# Designing a minibinder for a Sistotremastrum ABM domain

The target was an ABM domain-containing protein from Sistotremastrum, and the sequence used may represent a single domain of it.

Target sequence: MSASPKKIGGRFTLVAKIIAKAGKEQDVAKYLNAVRLSAISDKEPNCYTYRVNQFQNTFVIFEEYENPEALKFHSQQPDFQAWSKQIPNLVEGTPEVHFFKEQTSKL

The site combined a helical surface, running from Pro68 to Pro88 of the target, with the neighbouring strand from Glu96 to Lys101 and some residues near the N-terminus. The binder was a 76-residue miniprotein.

Starting binder: MFLDLLKNLPPEFWAALVQAMVDIMVEIMNGEEDAEAIAGGDDDDDDYFTFNFDRLSPRAWRRLFRKAERYYKKQQ

The two are predicted to dock like this:
């Protein structure tokens, strides 16, 4: 591609998948719930959705933001920083992160 | 593998590393970075939908560590 990278204009969704180390499921849930409560609060007005889903050791987080800057702001919050410090202790392998544009209801 | 080596880093550096990763994701979404150069993959615009740590190039990892080091120093 010889052209400049294209820019995501506006709202996007993000799906993250995290595998807790054996026996660390409750600790992961605790930290992610703190992150969720911050994300849905008035502290993060441009985070529109933050849902944490769990099956055994697998956590899938569904997130929605007004723009990429909202994701950066989210990552700077104290509860996110606290969670990130625990990742090497609590998480197996490498997180998966996927970005999407929401399919519109016009279909 | 790479994640195992990173687990020996101080927790504060891990937080800086995650912050740096988010910065790169934001740069890609804002068109300030080429997703192919950072995360690899085809030249399809749909590549901005996936960020896979296992597929980061050596150049991407160096950039990531430089950003993380800056965050880490600011916290000291």
């Amino acid at each position: 591609m010889s052209a400049s990278p294209k820019k995501i204009g506006g709202r996007f969704t993000l799906v993250a998948k995290i595998i807790a180390k054996a026996g660390k499921e409750q600790d992961v849930a605790k930290y992610l719930n703190a992150v969720r409560l911050s994300a849905i609060s008035d502290k993060e007005p441009n985070c529109y959705t933050y849902r944490v889903n769990q099956f055994q050791n697998t956590f899938v987080i569904f997130e929605e933001y007004e723009n990429p800057e909202a994701l950066k702001f989210h990552s700077q919050q104290p509860d996110f920083q606290a969670w990130s410090k625990q990742i090497p202790n609590l998480v197996e392998g490498t997180p998966e992160v996927h970005f999407f544009k929401e399919q519109t209801s016009k279909l | 593998m790479f994640l195992d080596l990173l687990k020996n880093l101080p927790p504060e550096f891990w937080a800086a590393l995650v912050q740096a990763m988010v910065d790169i994701m934001v740069e890609i979404m804002n068109g300030e970075e080429d997703a192919e150069a950072i995360a690899g993959g085809d030249d399809d615009d749909d590549d901005y939908f996936t960020f896979n740590f296992d597929r980061l190039s050596p150049r991407a990892w160096r950039r990531l560590f430089r950003k993380a080091e800056r965050y880490y120093k600011k916290q000291q």

At the outset, the binder's second helix lay against the target's helical surface, while a short binder strand paired with the target's strand. All structures and binding outcomes described here were computed, and none was measured in an assay. At each step a script made substitutions in the reference, the best design up to then, and a variant replaced it only if predicted to bind more tightly.

## 1. Binder positions 22 and 54

With p.Val22Trp and p.Asp54Leu, the binder was predicted to bind far more weakly. Val22, in the second helix, had rested against target Leu71 and Ser75; tryptophan also reached Phe80, Val97 and Phe99. Loop residue 54 lost its faint contact with target Thr94. The large indole may have crowded the space between the target's helices and strand, but the two substitutions were not separated.

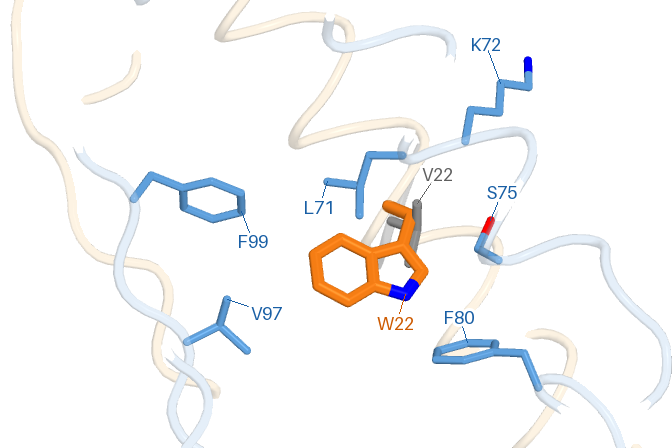
p.Val22Trp near target Leu71, Ser75, Phe80, Val97 and Phe99, with the old side chain gray, the new one orange and target residues blue. The close-ups each come from a single predicted structure, whose polar contacts are dashed; a bond that most other predictions lack is treated as absent in the text.

## 2. Binder position 50

The strand substitution p.Thr50Val left predicted binding about the same. Threonine had hydrogen-bonded to target His98, whereas valine, similar in shape but lacking the hydroxyl, simply leaned on it. Binder Tyr48 picked up a hydrogen bond and packing with His98, and binder Asp47 met target Lys101, possibly offsetting the loss.

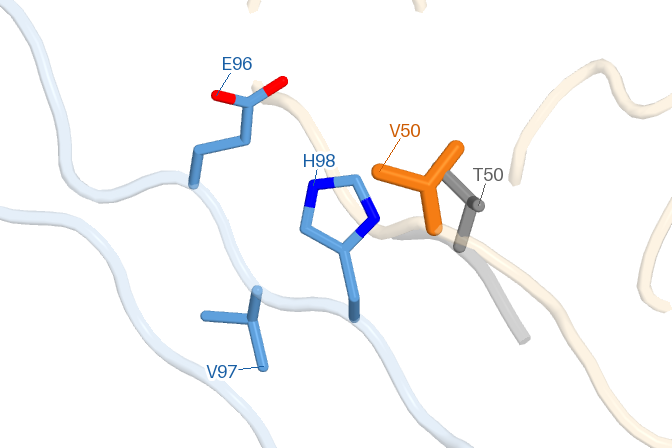
p.Thr50Val beside target Glu96, Val97 and His98.

## 3. Binder position 36

Predicted binding was essentially unchanged by p.Glu36Leu. Neither side chain made lasting contact with the target from this position in the third helix, so the added hydrophobic surface apparently had nothing to bury against.

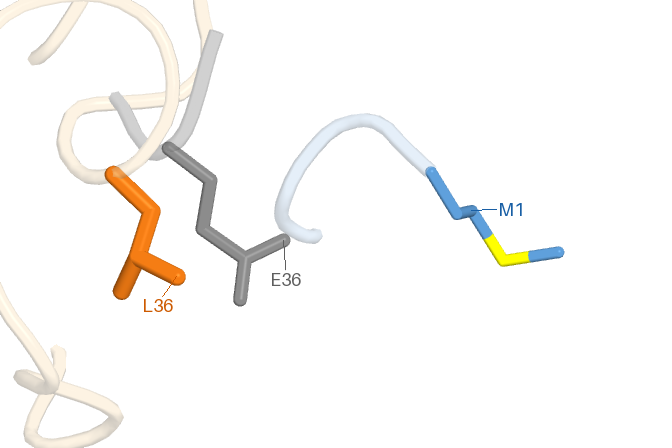
p.Glu36Leu, shown with target Met1.

## 4. Binder position 49

The p.Phe49Gln variant was predicted to bind about as tightly as the reference. Phenylalanine had touched target Phe99, Phe100 and Lys101, and glutamine retained only Phe99. The backbone hydrogen bond to Phe99 survived, suggesting that strand pairing mattered more here than the aromatic ring.

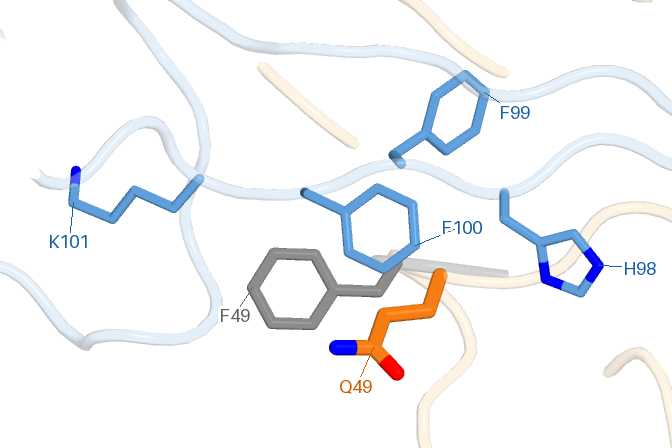
p.Phe49Gln along target His98 to Lys101.

## 5. Binder positions 25 and 29

Together, p.Met25Leu and p.Met29Gly were predicted to make the binder bind more weakly. Both lay in the second helix. Leu25 kept target Phe99 but lost Val97. Met29 had nestled among target Ile8, Phe12, Pro68 and Phe99, whereas glycine only grazed Ile8, Gly9 and Pro68; binder Asn30 also lost Pro68. Glycine probably left a hydrophobic hollow unfilled and may have loosened the helix, though it was not tested alone.

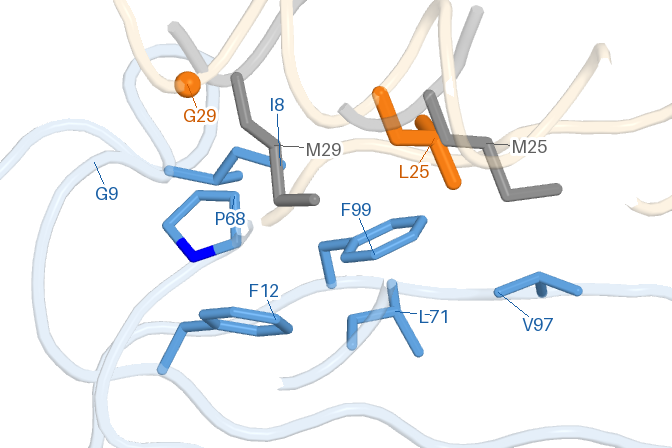
p.Met29Gly and p.Met25Leu among target Ile8, Phe12, Pro68, Val97 and Phe99.

## 6. Binder position 33

After p.Glu33Leu, predicted binding stayed near that of the reference. This loop residue only brushed target Pro5 in either form, probably too lightly for charge or hydrophobicity to matter.

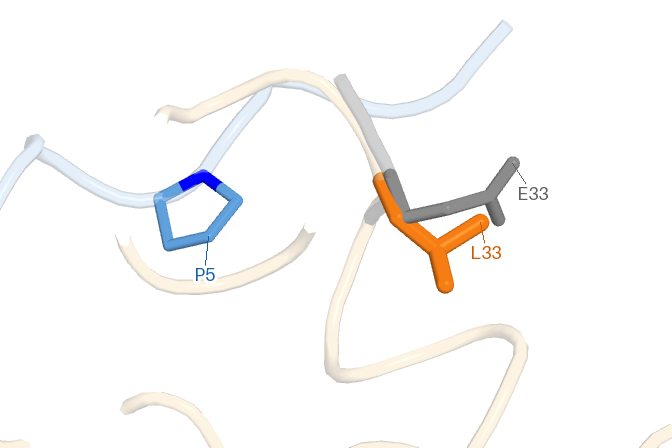
p.Glu33Leu near target Pro5.

## 7. Binder position 51

No appreciable change in predicted binding followed p.Phe51Leu. Leucine preserved the strand's backbone hydrogen bond with target Val97, and binder Met29 gained one with target Gly9. A smaller hydrophobic side chain seemed sufficient to keep the strands paired.

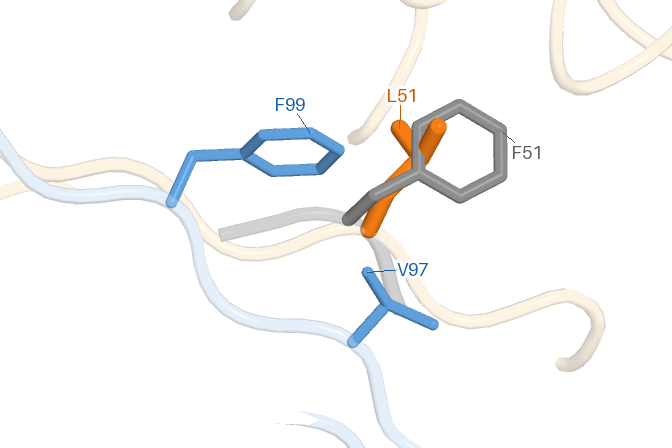
p.Phe51Leu beside target Val97 and Phe99.

## 8. Binder position 34

The loop substitution p.Asp34Met made little difference to predicted binding. Aspartate had been in marginal contact with target Pro5, and methionine found no consistent partner, as might be expected at the fringe of the site.

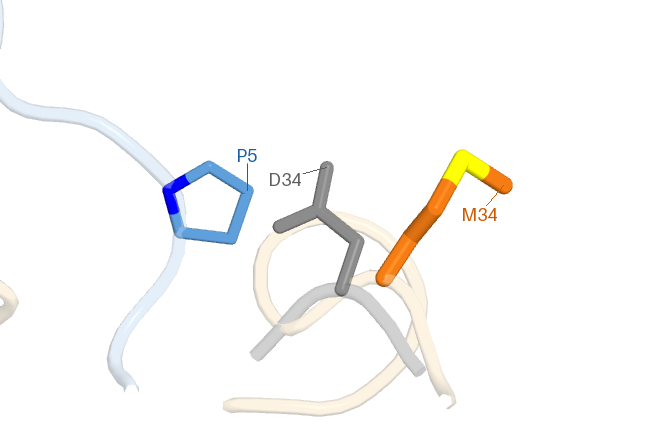
p.Asp34Met near target Pro5.

## 9. Binder position 45

With p.Asp45Glu, the binder was predicted to bind much as before. Aspartate had lain against target Lys6 and formed a salt bridge with it; the longer glutamate merely skimmed target Met1 and Pro5. That salt bridge appeared dispensable, as exposed ion pairs between loops often are.

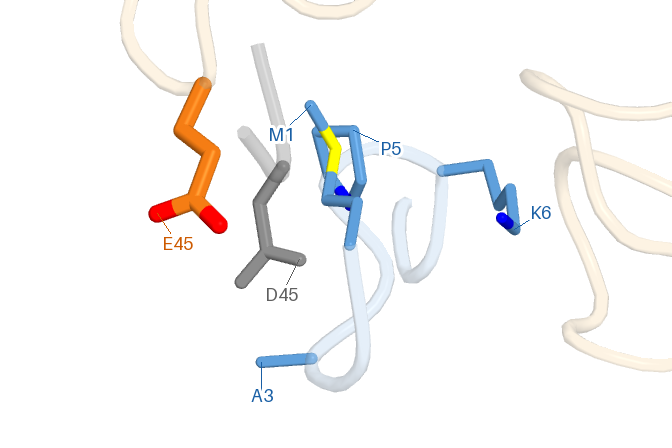
p.Asp45Glu with target Met1, Ala3, Pro5 and Lys6.

## 10. Binder positions 22 and 53

Combining p.Val22Thr with p.Phe53Leu left predicted binding roughly level. Threonine, close to valine in size and branching, still met target Leu71 and Ser75. In the loop after the binder's strand, leucine maintained the contact with target Thr94. The starting design remained the reference.

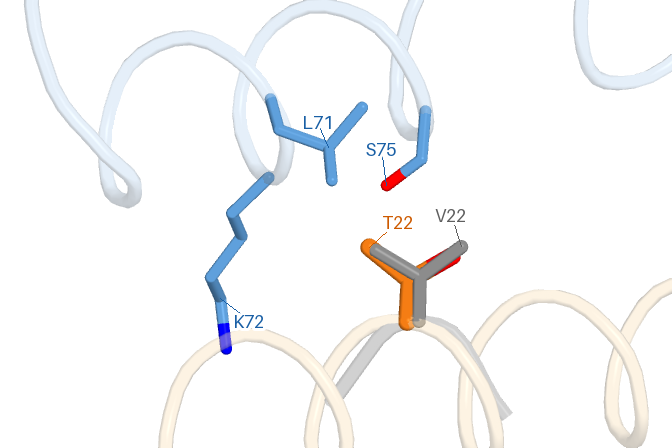
p.Val22Thr against target Leu71, Lys72 and Ser75.

## 11. Binder positions 50 and 53

The variant carrying p.Thr50Val and p.Phe53Ala was predicted to bind more tightly and became the reference. As in step 2, Val50 traded a hydrogen bond for packing against target His98, while binder Tyr48 engaged His98 and binder Asp47 reached target Lys101. Alanine still touched target Thr94, and binder Met25 lost target Val97.

Since p.Thr50Val alone had been neutral, the gain presumably required Ala53, either by itself or with valine. Removing bulk may have let the strand settle, but the contacts did not establish this.

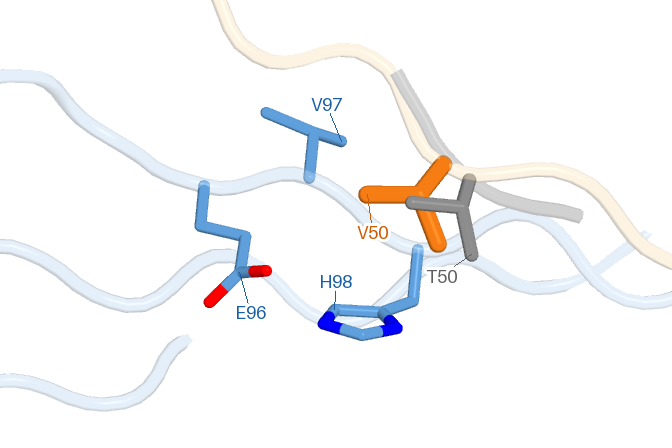
p.Thr50Val with target Glu96, Val97 and His98.

## 12. Binder positions 36 and 46

Adding p.Glu36Ser and p.Asp46Pro had no clear effect on predicted binding. Position 36 stayed clear of the target. In the loop, aspartate had lightly touched target Lys7 and Ile8, and proline did likewise while also skimming Lys6. Neither the lost charges nor the stiffer backbone seemed important.

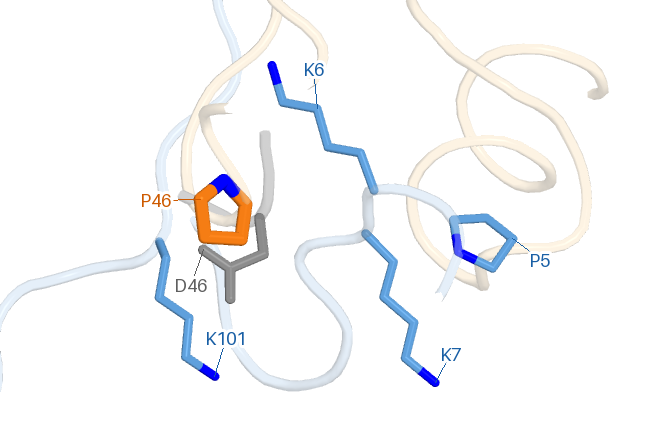
p.Asp46Pro near target Pro5, Lys6, Lys7 and Lys101.

## 13. Binder positions 19 and 47

The pair p.Gln19Asn and p.Asp47Glu was predicted to bind more weakly. From the second helix, Gln19 had hydrogen-bonded to target Ser75 and Gln81, but the shorter asparagine reached only Gln81. Just before the binder's strand, Glu47 still touched target Lys101 but lacked the backbone hydrogen bond that Asp47 had made there. Either loss could have contributed.

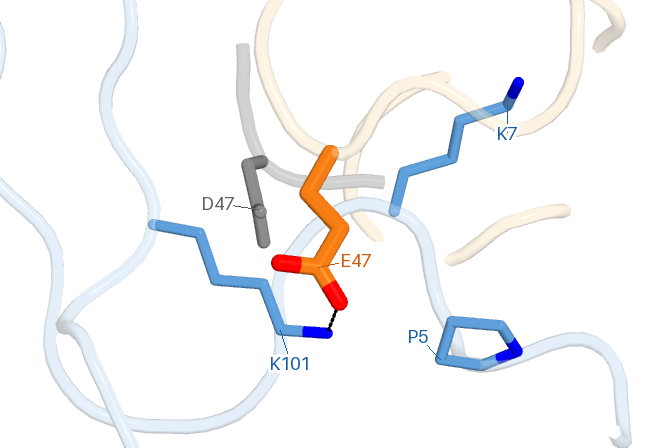
p.Asp47Glu with target Pro5, Lys7 and Lys101.

## 14. Binder positions 18 and 47

With p.Val18Ala and p.Asp47Glu, the binder was predicted to bind more weakly than the reference. Val18 had fitted against target Phe80 and Ser84, which alanine scarcely reached from the helix. Glu47 lost stable contact with the target altogether, while binder Gln19 gained packing against target Ser75. Glu47 was common to this step and step 13, which cast suspicion on it, although thinner hydrophobic packing at position 18 was also a plausible cause.

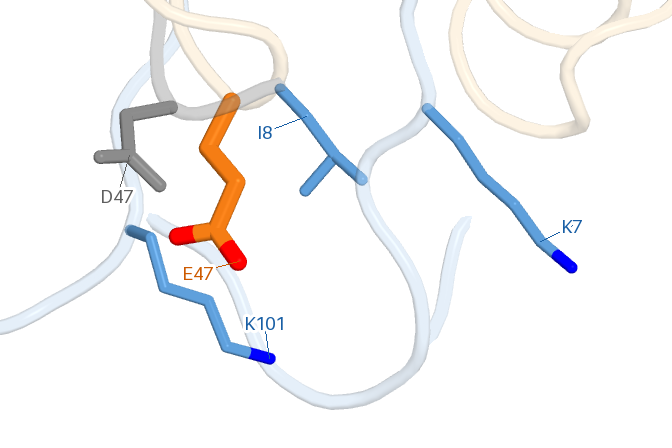
p.Asp47Glu with target Lys7, Ile8 and Lys101.

## 15. Binder positions 2 and 25

Predicted binding held about steady with p.Phe2Leu and p.Met25Leu. Position 2, in the first helix, had no persistent target partner, and Leu25 kept methionine's contact with target Phe99. Binder Val22, Met29 and Gly31 gained contacts with target Lys72, Gly9 and Ser2, respectively. The tolerance of Leu25 pointed to Gly29 as the likelier problem in step 5, though the reference had since changed.

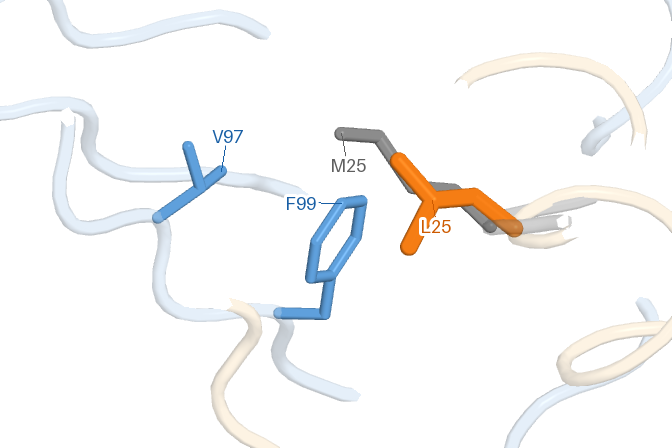
p.Met25Leu beside target Val97 and Phe99.

## 16. Binder position 14

With p.Trp14Phe alone, the binder was predicted to bind more tightly, and the substitution was carried forward. Both rings lay against target Ile87 and Pro88. Elsewhere, binder Gln19 gained packing with target Ser75, binder Asn52 hydrogen-bonded to target Glu96, and binder Ala15 lost target Lys85. The smaller ring may have covered the same hydrophobic patch while allowing the second helix to seat better.

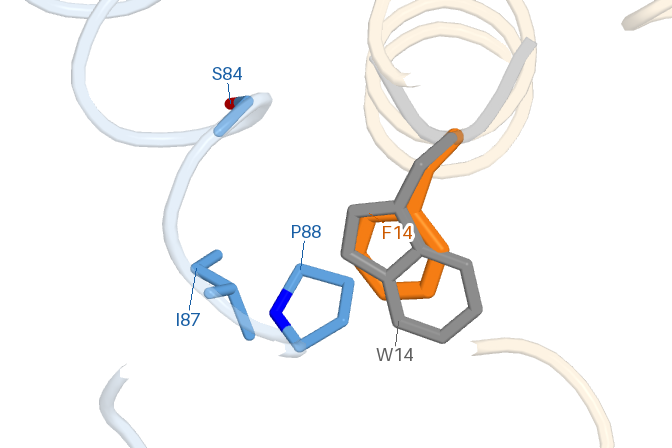
p.Trp14Phe against target Ser84, Ile87 and Pro88.

## 17. Binder positions 19 and 43

The combination of p.Gln19Met and p.Asp43Asn was predicted to bind about as well as the reference. Methionine gave up the hydrogen bonds to target Ser75 and Gln81 and instead rested on Gln81. Loop residue 43, previously unengaged, formed a hydrogen bond involving the backbone with target Lys7, as did binder Asp45. Either Gln19's hydrogen bonds were not essential or the new contacts compensated for them.

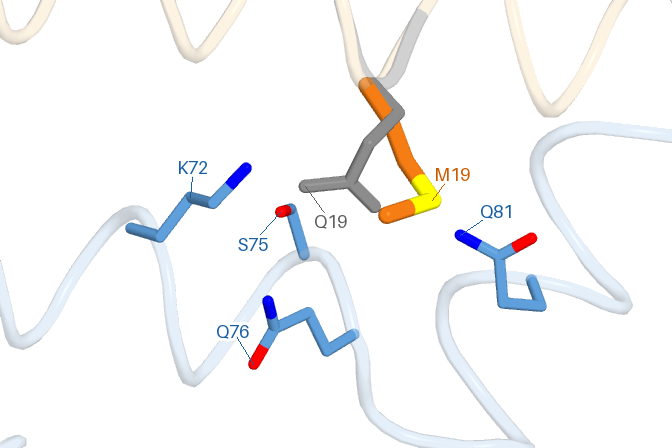
p.Gln19Met among target Lys72, Ser75, Gln76 and Gln81.

## 18. Binder positions 50 and 51

With p.Val50Arg and p.Phe51Tyr in its strand, the binder was predicted to bind much more weakly. Arginine kept target His98 but lost valine's contact with Glu96, despite their opposite charges. Tyr51 lost the backbone hydrogen bond to target Val97. Binder Phe49, Asn52 and Asp54 also lost contacts with target Ile8, Glu96 and Thr94, respectively. The strand pairing seemed to have loosened, perhaps through arginine's bulk or a poorly accommodated tyrosine hydroxyl.

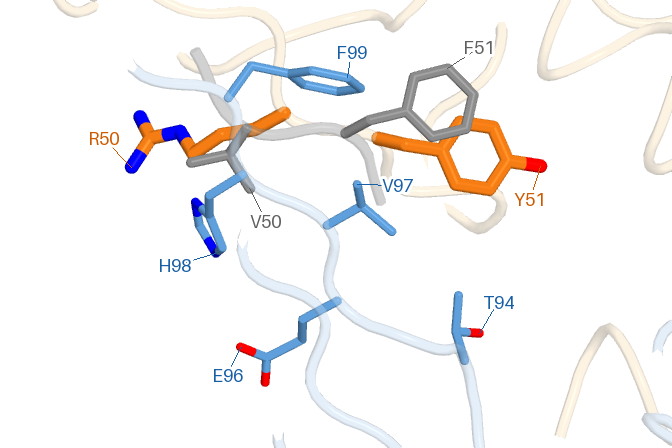
p.Val50Arg and p.Phe51Tyr along target Thr94 and Glu96 to Phe99.

## 19. Binder positions 14 and 51

The variant with p.Phe14Gln and p.Phe51His was predicted to bind far more weakly. Glutamine retained target Pro88 but lost Ile87, and His51 no longer made the backbone hydrogen bond to target Val97. Binder Asp47 lost target Lys101 and binder Phe49 lost target Ile8, although binder Ala15 regained target Lys85. More polar side chains may have disturbed both helix and strand, but their shares could not be told apart.

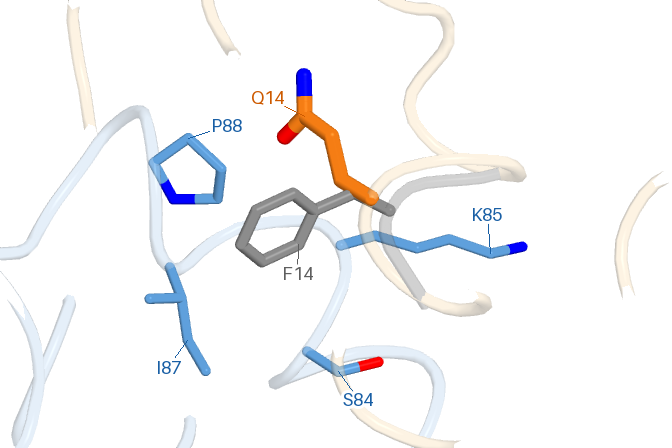
p.Phe14Gln near target Ser84, Lys85, Ile87 and Pro88.

## The final design and what the predictions favored

The best design came from step 16 and carried p.Trp14Phe, p.Thr50Val and p.Phe53Ala. It was predicted to bind far more tightly than the starting design, with a confidently modelled interface.

Final binder: MFLDLLKNLPPEFFAALVQAMVDIMVEIMNGEEDAEAIAGGDDDDDDYFVFNADRLSPRAWRRLFRKAERYYKKQQ

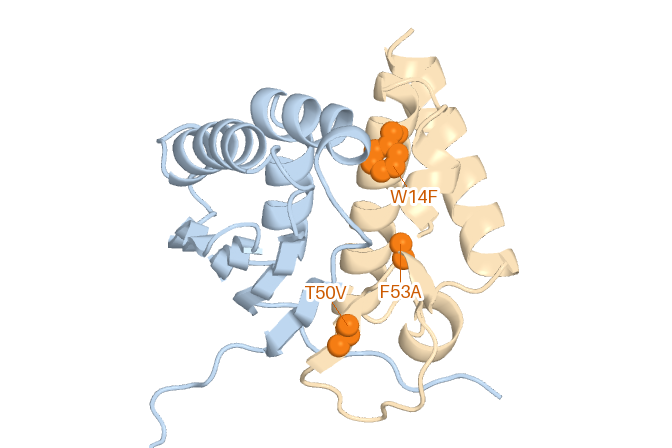
The final complex, with the target pale blue, the binder pale orange and the side chains that differ from the start as orange spheres.

Along the binder's second helix, the predictions favored hydrophobic side chains of well-matched size. Phenylalanine suited position 14, against target Ile87 and Pro88, better than tryptophan. The other helix preferences were inferred from paired substitutions: valine at 18 against target Phe80 and Ser84, valine or threonine at 22, methionine or leucine at 25, and methionine at 29 among target Ile8, Phe12, Pro68 and Phe99. Position 19 accepted glutamine or methionine. Binder Asp23 and Asn30 made polar contacts with target Lys72 and Glu69 but were never varied.

In the strand region, the predictions favored intact backbone pairing of binder residues 47, 49 and 51 with target Lys101, Phe99 and Val97. That went with aspartate at 47, phenylalanine or leucine at 51, and valine at 50 combined with alanine at 53. Position 49 tolerated glutamine, and substitutions at peripheral positions 33, 34, 36, 45 and 46 offered little.

The features to avoid, all seen only in pairs predicted to bind more weakly, were excess bulk at 22, alanine at 18 or glycine at 29, glutamate at 47, arginine at 50, and more polar side chains at 14 or 51. Overall, the predictions favored a snugly fitted helix beside an undisturbed strand pair.